Designing a minibinder against a bacterial restriction endonuclease

The target is a bacterial restriction endonuclease, a type of enzyme that cuts DNA, or possibly one domain of it.

Target sequence: MNELQELASLIKQRNQIDSLISVIINRPAIIGHTGEYIASRIFGIRLAESASHKGIDGYFTDGSLQGRSVNIKWYTKKTGLLDINPDCLPDYFLVMTGGKGSAVSSKGKTLPWCIKHVYLFDAAELVNELAARGVGIGIATSVKKDMWEQAEIYPVQRNRLFEVNEEMARQLRLFDF

The binder is a 73-residue miniprotein with three helices.

Starting binder: SVFSEDYDMSPEDVADFILEMSESSSEVVRRGKDFIRRDGVPKSDRRKIISRFEDFFPTEEEFQEAYQELLYA

The two are predicted to dock like this:
């Protein structure tokens, strides 16, 4: 089998897998859509039908945050960076990340989709703290280590804004490859 | 500095994040420039960030143009 034949075979397999994922999530099988589906089912979030409200992916459906808006992010690697649009703030950022990774292993390679950590930021508090520290806000906003740690809800429950119960943790472990 | 021990990130992490969020070379340049200007990144760290972008550009000429634009942003 020459390299073009092998590539064609792999693309066909990828197309089949993407199609199966898209049936489950009822949207094209990209990381953002898939992450929104996962978060909606685990954390009780009603996804917005359309992107009529920039920066809001959905609303919490129960618990202490019921009715509050959320923007959902899934990054393949934990980098310390967060994409923030200050003109379109939700009530919360829910951020799922893969592992830290090494610079060598990640260069020029497709990173796997996995969930190693989940963070919940109160968006107004986050923006106020960044401004107080003199940090510029935007695409690739630098967020200090202690702010990530305080926001963590999985695998270590440090954030008091949202409790990750045992059922939620069990479901998250399905994606913790 | 955003690369101090108060942050758990490297210039390579910044480059990887920008590449993951970008769909075109123009987005890489725009976002790289925004980060460099916003955080006052010194040239030694800029070089580390920019060098990681090389394989994203289709030609060496395009990369070198982006390199100079970002280095002196």
């Amino acid at each position: 089998m020459n390299e073009l034949q092998e590539l064609a075979s792999l693309i066909k397999q990828r197309n089949q897998i993407d199609s199966l994922i898209s049936v489950i999530i009822n949207r094209p099988a990209i990381i953002g859509h898939t992450g929104e589906y996962i978060a909606s089912r685990i954390f009780g979030i009603r996804l917005a039908e359309s992107a009529s409200h920039k920066g809001i992916d959905g609303y919490f459906t129960d618990g202490s945050l019921q009715g509050r808006s959320v923007n959902i992010k899934w990054y393949t690697k934990k980098t310390g960076l967060l994409d923030i649009n200050p003109d379109c703030l939700p009530d919360y950022f829910l951020v799922m990340t893969g592992g830290k990774g090494s610079a060598v292993s990640s260069k020029g390679k497709t990173l796997p989709w996995c969930i190693k950590h989940v963070y919940l930021f109160d968006a107004a508090e986050l923006v106020n703290e960044l401004a107080a520290r003199g940090v510029g806000i935007g695409i690739a906003t630098s967020v200090k280590k202690d702010m990530w740690e305080q926001a963590e809800i999985y695998p270590v429950q440090r954030n008091r804004l949202f409790e990750v119960n045992e059922e939620m943790a069990r479901q998250l472990r399905l994606f913790d490859f | 500095s955003v690369f101090s021990e108060d942050y758990d990130m490297s210039p390579e992490d910044v480059a990887d994040f920008i590449l993951e969020m970008s769909e075109s070379s123009s987005e890489v340049v725009r976002r790289g420039k925004d980060f460099i200007r916003r955080d006052g990144v010194p040239k030694s760290d800029r070089r580390k960030i920019i060098s990681r972008f090389e394989d994203f550009f289709p030609t060496e000429e395009e990369f070198q143009e982006a390199y100079q634009e970002l280095l002196y942003a």

The site consists mostly of target loops, spanning roughly T76 to D83, K100 to K107 and V135 to K144, flanked by Y75 in a strand and K145 in a helix. It offers both nonpolar side chains and lysines. All structures and binding effects here are computed rather than measured, so they may be mistaken. Each mutant is compared with the baseline, the best design up to that point, and every edit is in the binder.

What's the effect of F17→R on binding to the target?

Prediction: Negative, and strongly so. In the baseline, F17 on the binder's first helix rests against the target's Y75, T79, L81, L82 and A140. With arginine there, the model cannot place the binder with confidence. A charged side chain is probably a poor substitute for an aromatic ring on this largely nonpolar patch. F17 stays.

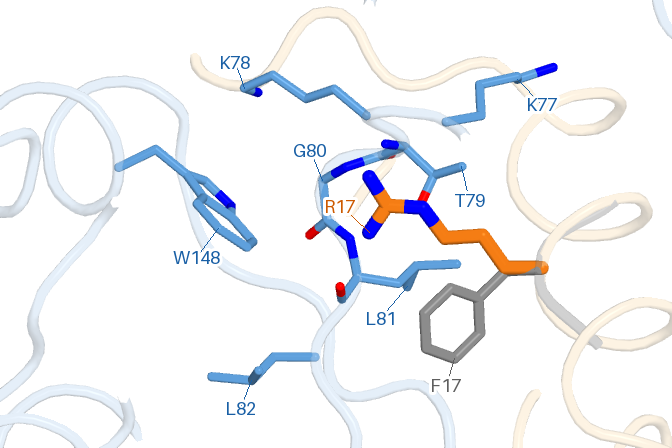
F17→R, laid onto the baseline's pose near target T79, L81 and L82, with the old side chain gray, the new one orange and target residues blue. Only one of the repeated predictions is pictured each time, with dashes for its possible hydrogen bonds; the discussion ignores those that don't recur across predictions.

Quick sanity check on R38→F: gain, loss, or wash?

Prediction: Loss. R38, on the second helix, hydrogen-bonds to the backbone of target G136 and A140 and lies along G136, I137 and G138. Phenylalanine finds no lasting contact. The binder shifts, and its V2, E5 and F35 lose their contacts too. This loop seems to call for a hydrogen-bond donor, which a phenyl ring cannot supply. The edit is dropped.

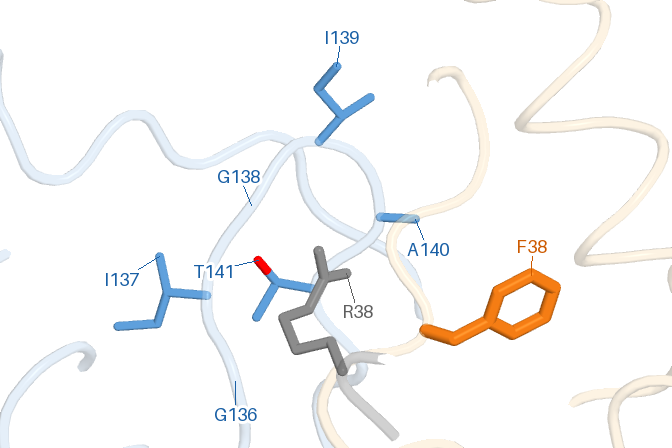
R38→F beside the target stretch from G136 to T141.

In the computational model, does E5→D tighten or loosen the complex with the target?

Prediction: Neither; the modelled complex is about as favorable as before. E5, in the binder's opening loop, has a backbone hydrogen bond to target K145, while the shorter aspartate only grazes that lysine. The bond apparently contributes little. The baseline keeps E5.

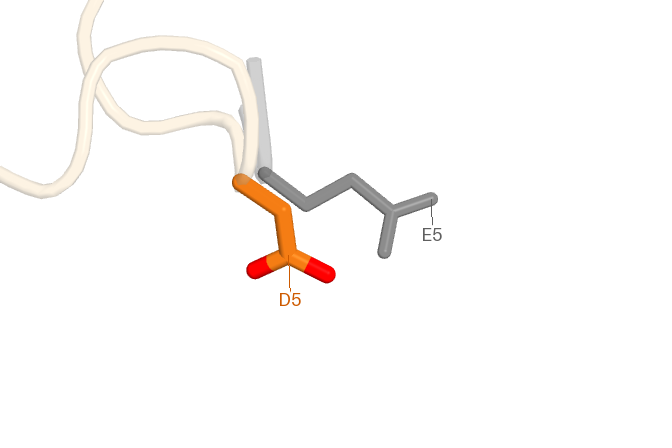
E5→D, with no target residue near enough to be drawn.

How does D16→S change affinity for the target?

Prediction: Probably lowers it. D16, on the first helix, forms a salt bridge with target K77 and a hydrogen bond with S106. Serine hardly reaches K77. The binder's R52 also loses its bond to S106, as does E5 its bond to K145, although R52 no longer sits close to the like-charged K77. The small, neutral side chain seems to give up useful contacts without replacing them. D16 stays.

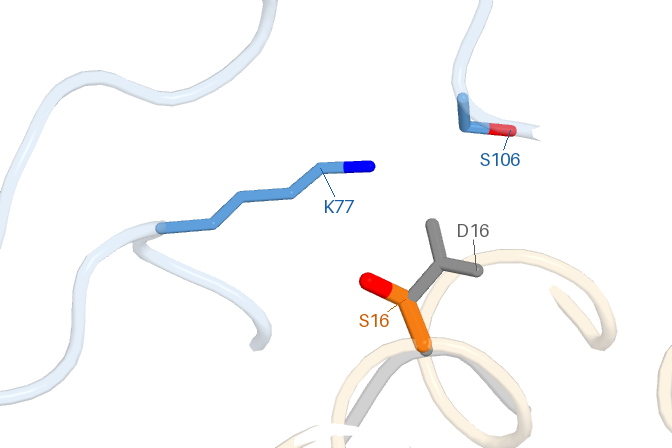
D16→S with target K77 and S106.

What does D16→Y do to binding?

Prediction: Neutral. Tyrosine also gives up the salt bridge, but it hydrogen-bonds to target T76 and lies against K77 and L111. Elsewhere, binder E12 and F35 lose their packing, and R52 is again clear of K77. Read alongside serine, this suggests that the negative charge is dispensable if the replacement makes contacts of its own. The baseline is unchanged.

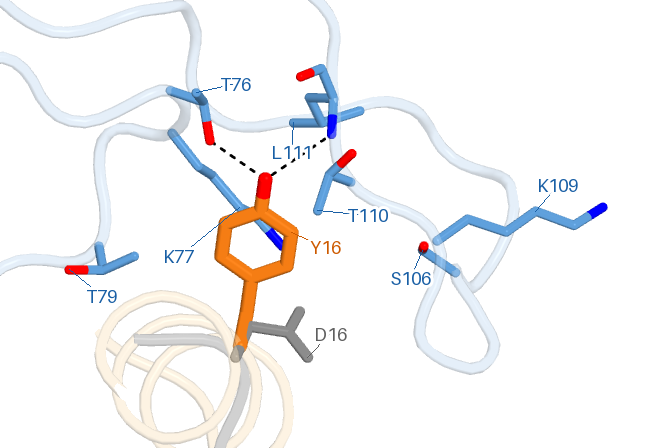
D16→Y among target T76, K77, S106 and L111.

Is R30→M a gain, a loss, or a wash?

Prediction: A large loss. R30, on the second helix, only brushes target I139, and methionine makes no consistent contact. Yet the binder moves. Its M9 gains packing on target T79 and its R31 a salt bridge with D83, but E5, D6 and D8 lose their backbone hydrogen bonds to target K145 and K100. R30's own contacts do not explain this; it may help maintain the binder's shape. It is retained.

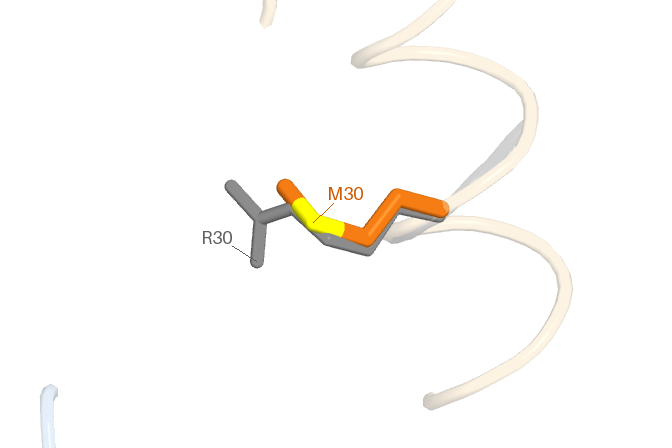
R30→M, with the old binder laid onto the new pose and no target residue close enough to show.

Does M9→I tighten or loosen the modelled complex?

Prediction: It tightens the complex. Position 9 lies in the loop just before the first helix, and both side chains press against target G80, L81 and S142. With the partners unchanged, the contacts do not reveal the cause. Isoleucine is branched and less flexible, so it may fill the same space with less freedom to lose. The mutant becomes the baseline.

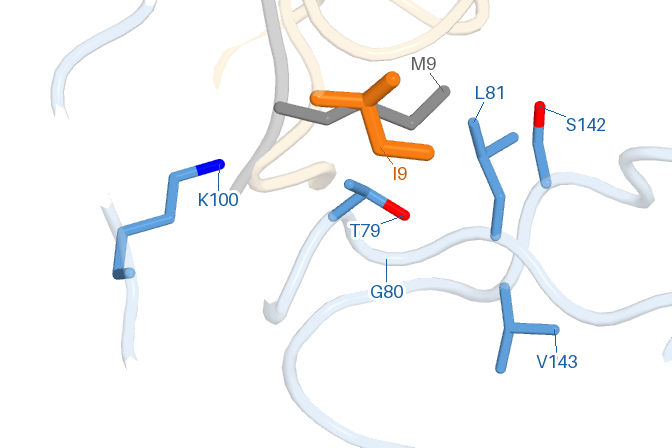
M9→I next to target G80, L81 and S142.

How does V14→Y change affinity for the target?

Prediction: Probably lowers it sharply. V14, on the first helix, sits against target L81, which binder I9 and F17 also touch. The tyrosine mutant has no reliable docked arrangement. The likely reason is that this crowded spot has room for a small nonpolar side chain but not a long ring. V14 stays.

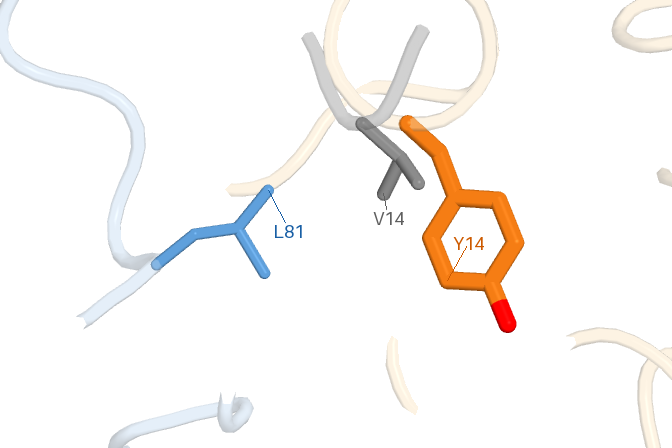
V14→Y beside target L81.

What's the effect of F35→L on binding?

Prediction: Negative, by a wide margin. F35, on the second helix, packs against target A140, whereas leucine only skims A140 and I139. Binder R38 loses its hydrogen bond to the G136 backbone, and F17 picks up a contact with target D83. Leucine is also hydrophobic, so the ring's reach and shape seem to matter, perhaps partly by supporting R38. The edit is discarded.

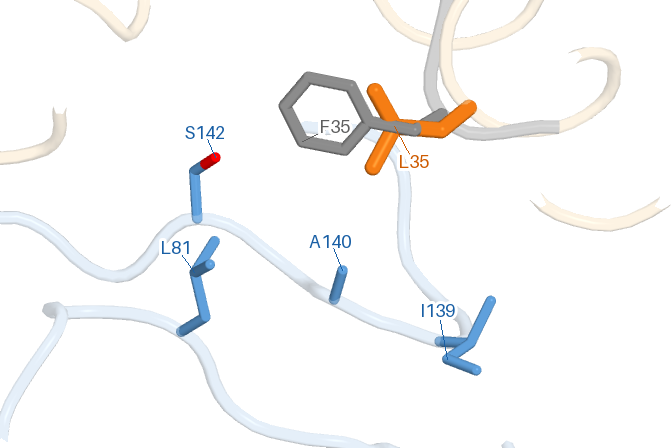
F35→L near target L81, I139, A140 and S142.

Quick check on D13→E: gain, loss, or wash?

Prediction: Loss. D13, on the first helix, forms salt bridges with both K77 and K100 of the target and touches T79. Glutamate keeps K100 and T79 but lets go of K77. The charge is the same, so the extra carbon presumably moves the carboxylate out of the position where it serves both lysines. D13 stays.

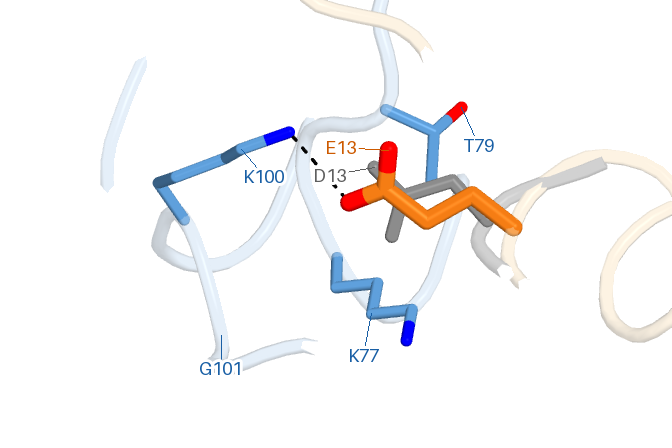
D13→E with target K77, T79 and K100.

In the model, does E12→R tighten or loosen the complex?

Prediction: It loosens the complex. E12, early in the first helix, rests on target A103, while arginine makes only glancing contact with S102 and A103. R52, on the binder's third helix, loses its hydrogen bond to the A103 backbone and its packing on K107. Added positive charge may be unwelcome near R52 and the target's lysines. E12 is kept.

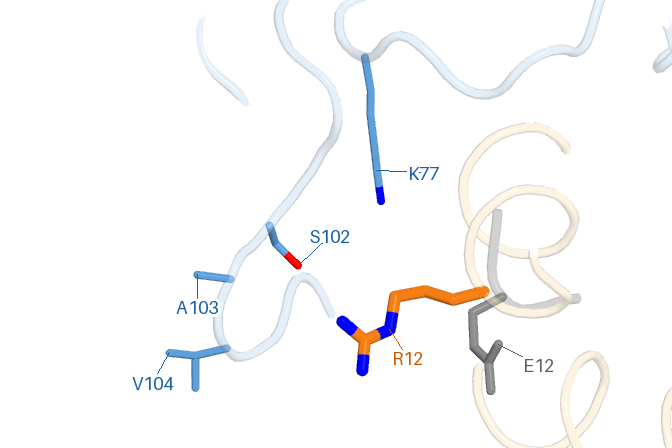
E12→R near target K77, S102, A103 and V104.

What does D39→E do to affinity for the target?

Prediction: Probably raises it. D39, on the second helix, is at the fringe of target V135, G136 and S142, and glutamate merely grazes S142. Binder F17 gains contact with target T79, while R38 loses its packing on I137 and a hydrogen bond to the I139 backbone. These mixed changes offer no clear explanation. E39 joins I9 in the baseline.

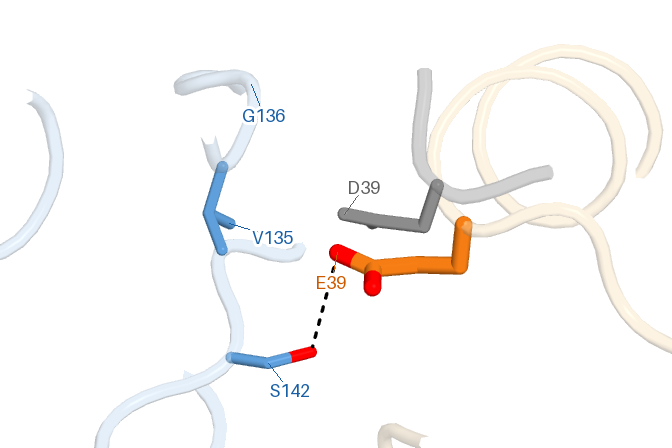
D39→E with target V135, G136 and S142.

With E39 in place, what's the effect of D13→E on binding?

Prediction: Strongly negative. Glutamate again holds target K100 and T79 but misses K77. This time binder F17 also loses T79, and R38 loses its hydrogen bond to the A140 backbone while regaining I137. Seeing the same salt bridge break in both backgrounds supports the idea that aspartate's length suits this spot. D13 remains.

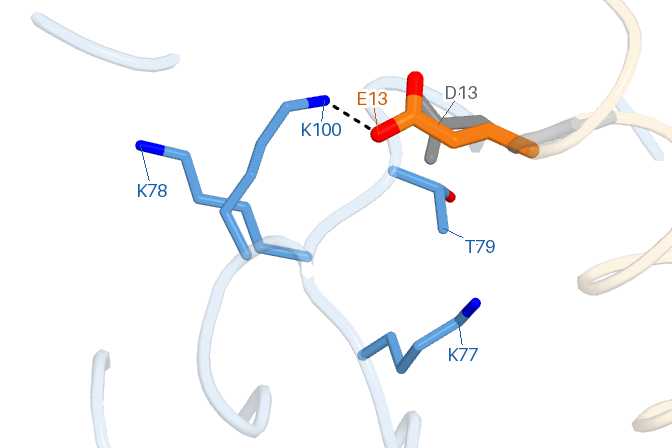
D13→E among target K77, K78, T79 and K100.

Gain, loss, or wash for D55→N?

Prediction: Wash. D55, on the third helix, is only in marginal contact with target K107, and asparagine has no persistent partner. Removing the charge from such a loose pairing seems to cost little. The baseline keeps D55.

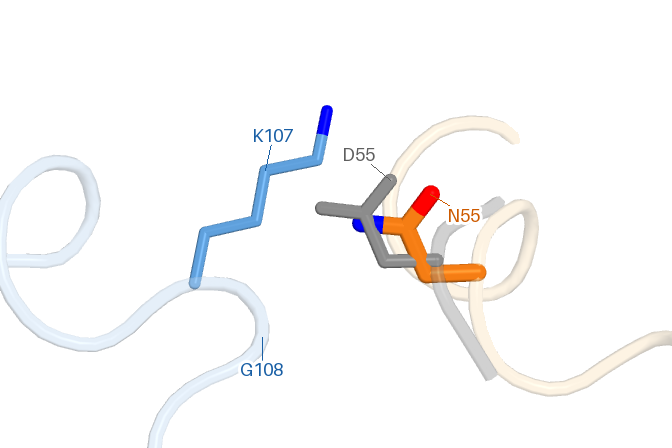
D55→N near target K107 and G108.

Does R31→Y tighten or loosen the computed complex?

Prediction: It tightens the complex. Both side chains, on the second helix, lie against target I139, and in the mutant binder R38 regains its packing on I137. A flat aromatic ring is plausibly a better cover for isoleucine than a flexible, charged chain. Y31 is carried forward with I9 and E39.

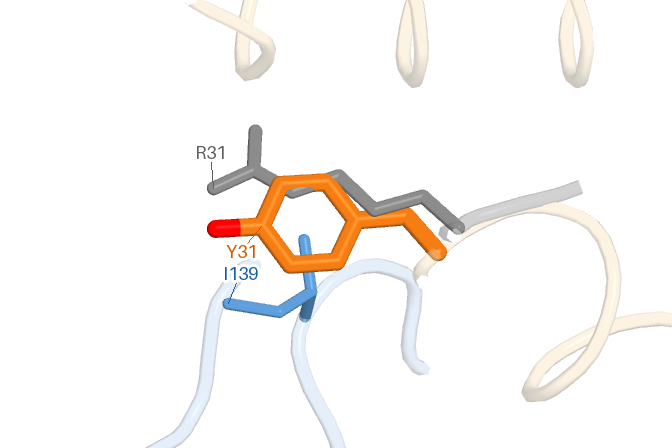
R31→Y against target I139.

How does M21→Q change affinity for the target?

Prediction: Probably leaves it about the same. In the current baseline, M21 on the first helix touches target Y75 and I139. Glutamine keeps only I139. A polar side chain of similar length and flexibility seems acceptable, and the Y75 contact looks expendable. M21 stays.

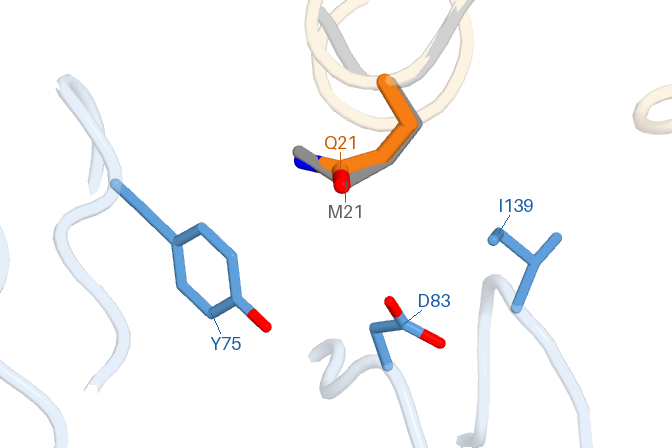
M21→Q with target Y75, D83 and I139.

And what's the effect of M21→F on binding?

Prediction: Negative. Phenylalanine keeps target I139 and exchanges Y75 for D83. Glutamine loses Y75 without penalty, so that loss alone is an unlikely cause. More plausibly, a bulky, rigid ring fits poorly beside the charged aspartate. The edit is dropped.

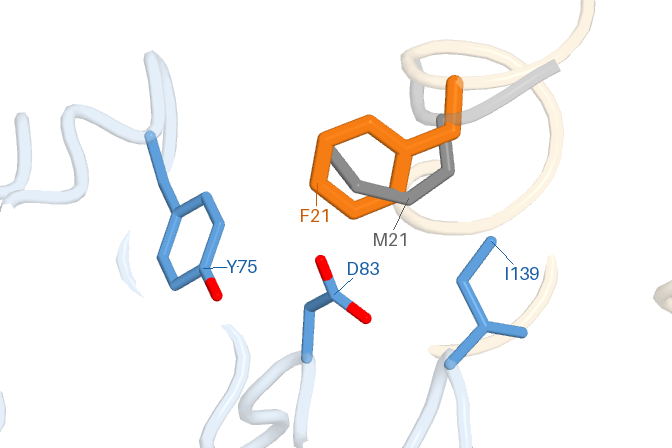
M21→F among target Y75, D83 and I139.

The best design overall carries M9→I, D39→E and R31→Y. It is predicted to bind far better than the starting binder, and its interface is modelled with confidence. In this model, binder E39 hydrogen-bonds to target S142 and D55 forms a salt bridge with K107, although neither pairing is firm in the earlier comparisons.

Final binder: SVFSEDYDISPEDVADFILEMSESSSEVVRYGKDFIRREGVPKSDRRKIISRFEDFFPTEEEFQEAYQELLYA

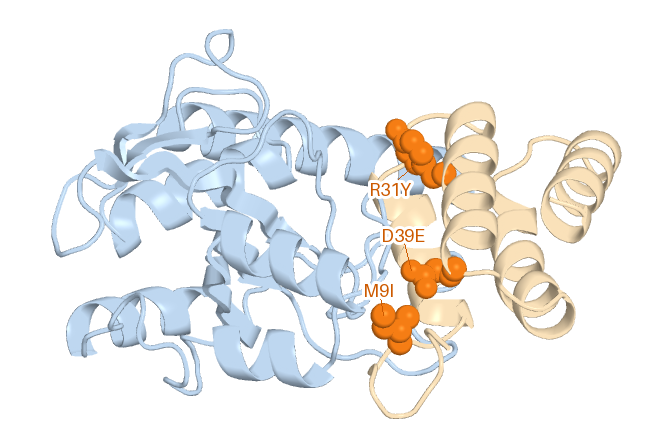
The final complex, with the target pale blue, the binder pale orange and the side chains that differ from the start as orange spheres.

So what does this target want from a binder? The predictions favor a closely fitted nonpolar center, with isoleucine at binder position 9, a small valine at 14 and phenylalanine at 17, all gathered around target L81. Along the target's G136 to S142 loop, they favor tyrosine at 31 on I139, phenylalanine at 35 on A140, arginine at 38 for backbone hydrogen bonds, and glutamate at 39.

On the lysine-rich side, they favor aspartate at binder position 13, reaching both K77 and K100 of the target, and a side chain at 16 that engages K77, whether aspartate or tyrosine. Binder D6, Y7 and E20 also contact the target but are untested. Positions 5 and 55 tolerate the conservative edits tried, and 21 accepts flexible methionine or glutamine.

The predictions argue against arginine at 12 or 17, aromatic rings at 14, 21 or 38, serine at 16, and even the mild-looking swaps to glutamate at 13 and leucine at 35. They also favor keeping the binder's R30, little as it touches the target.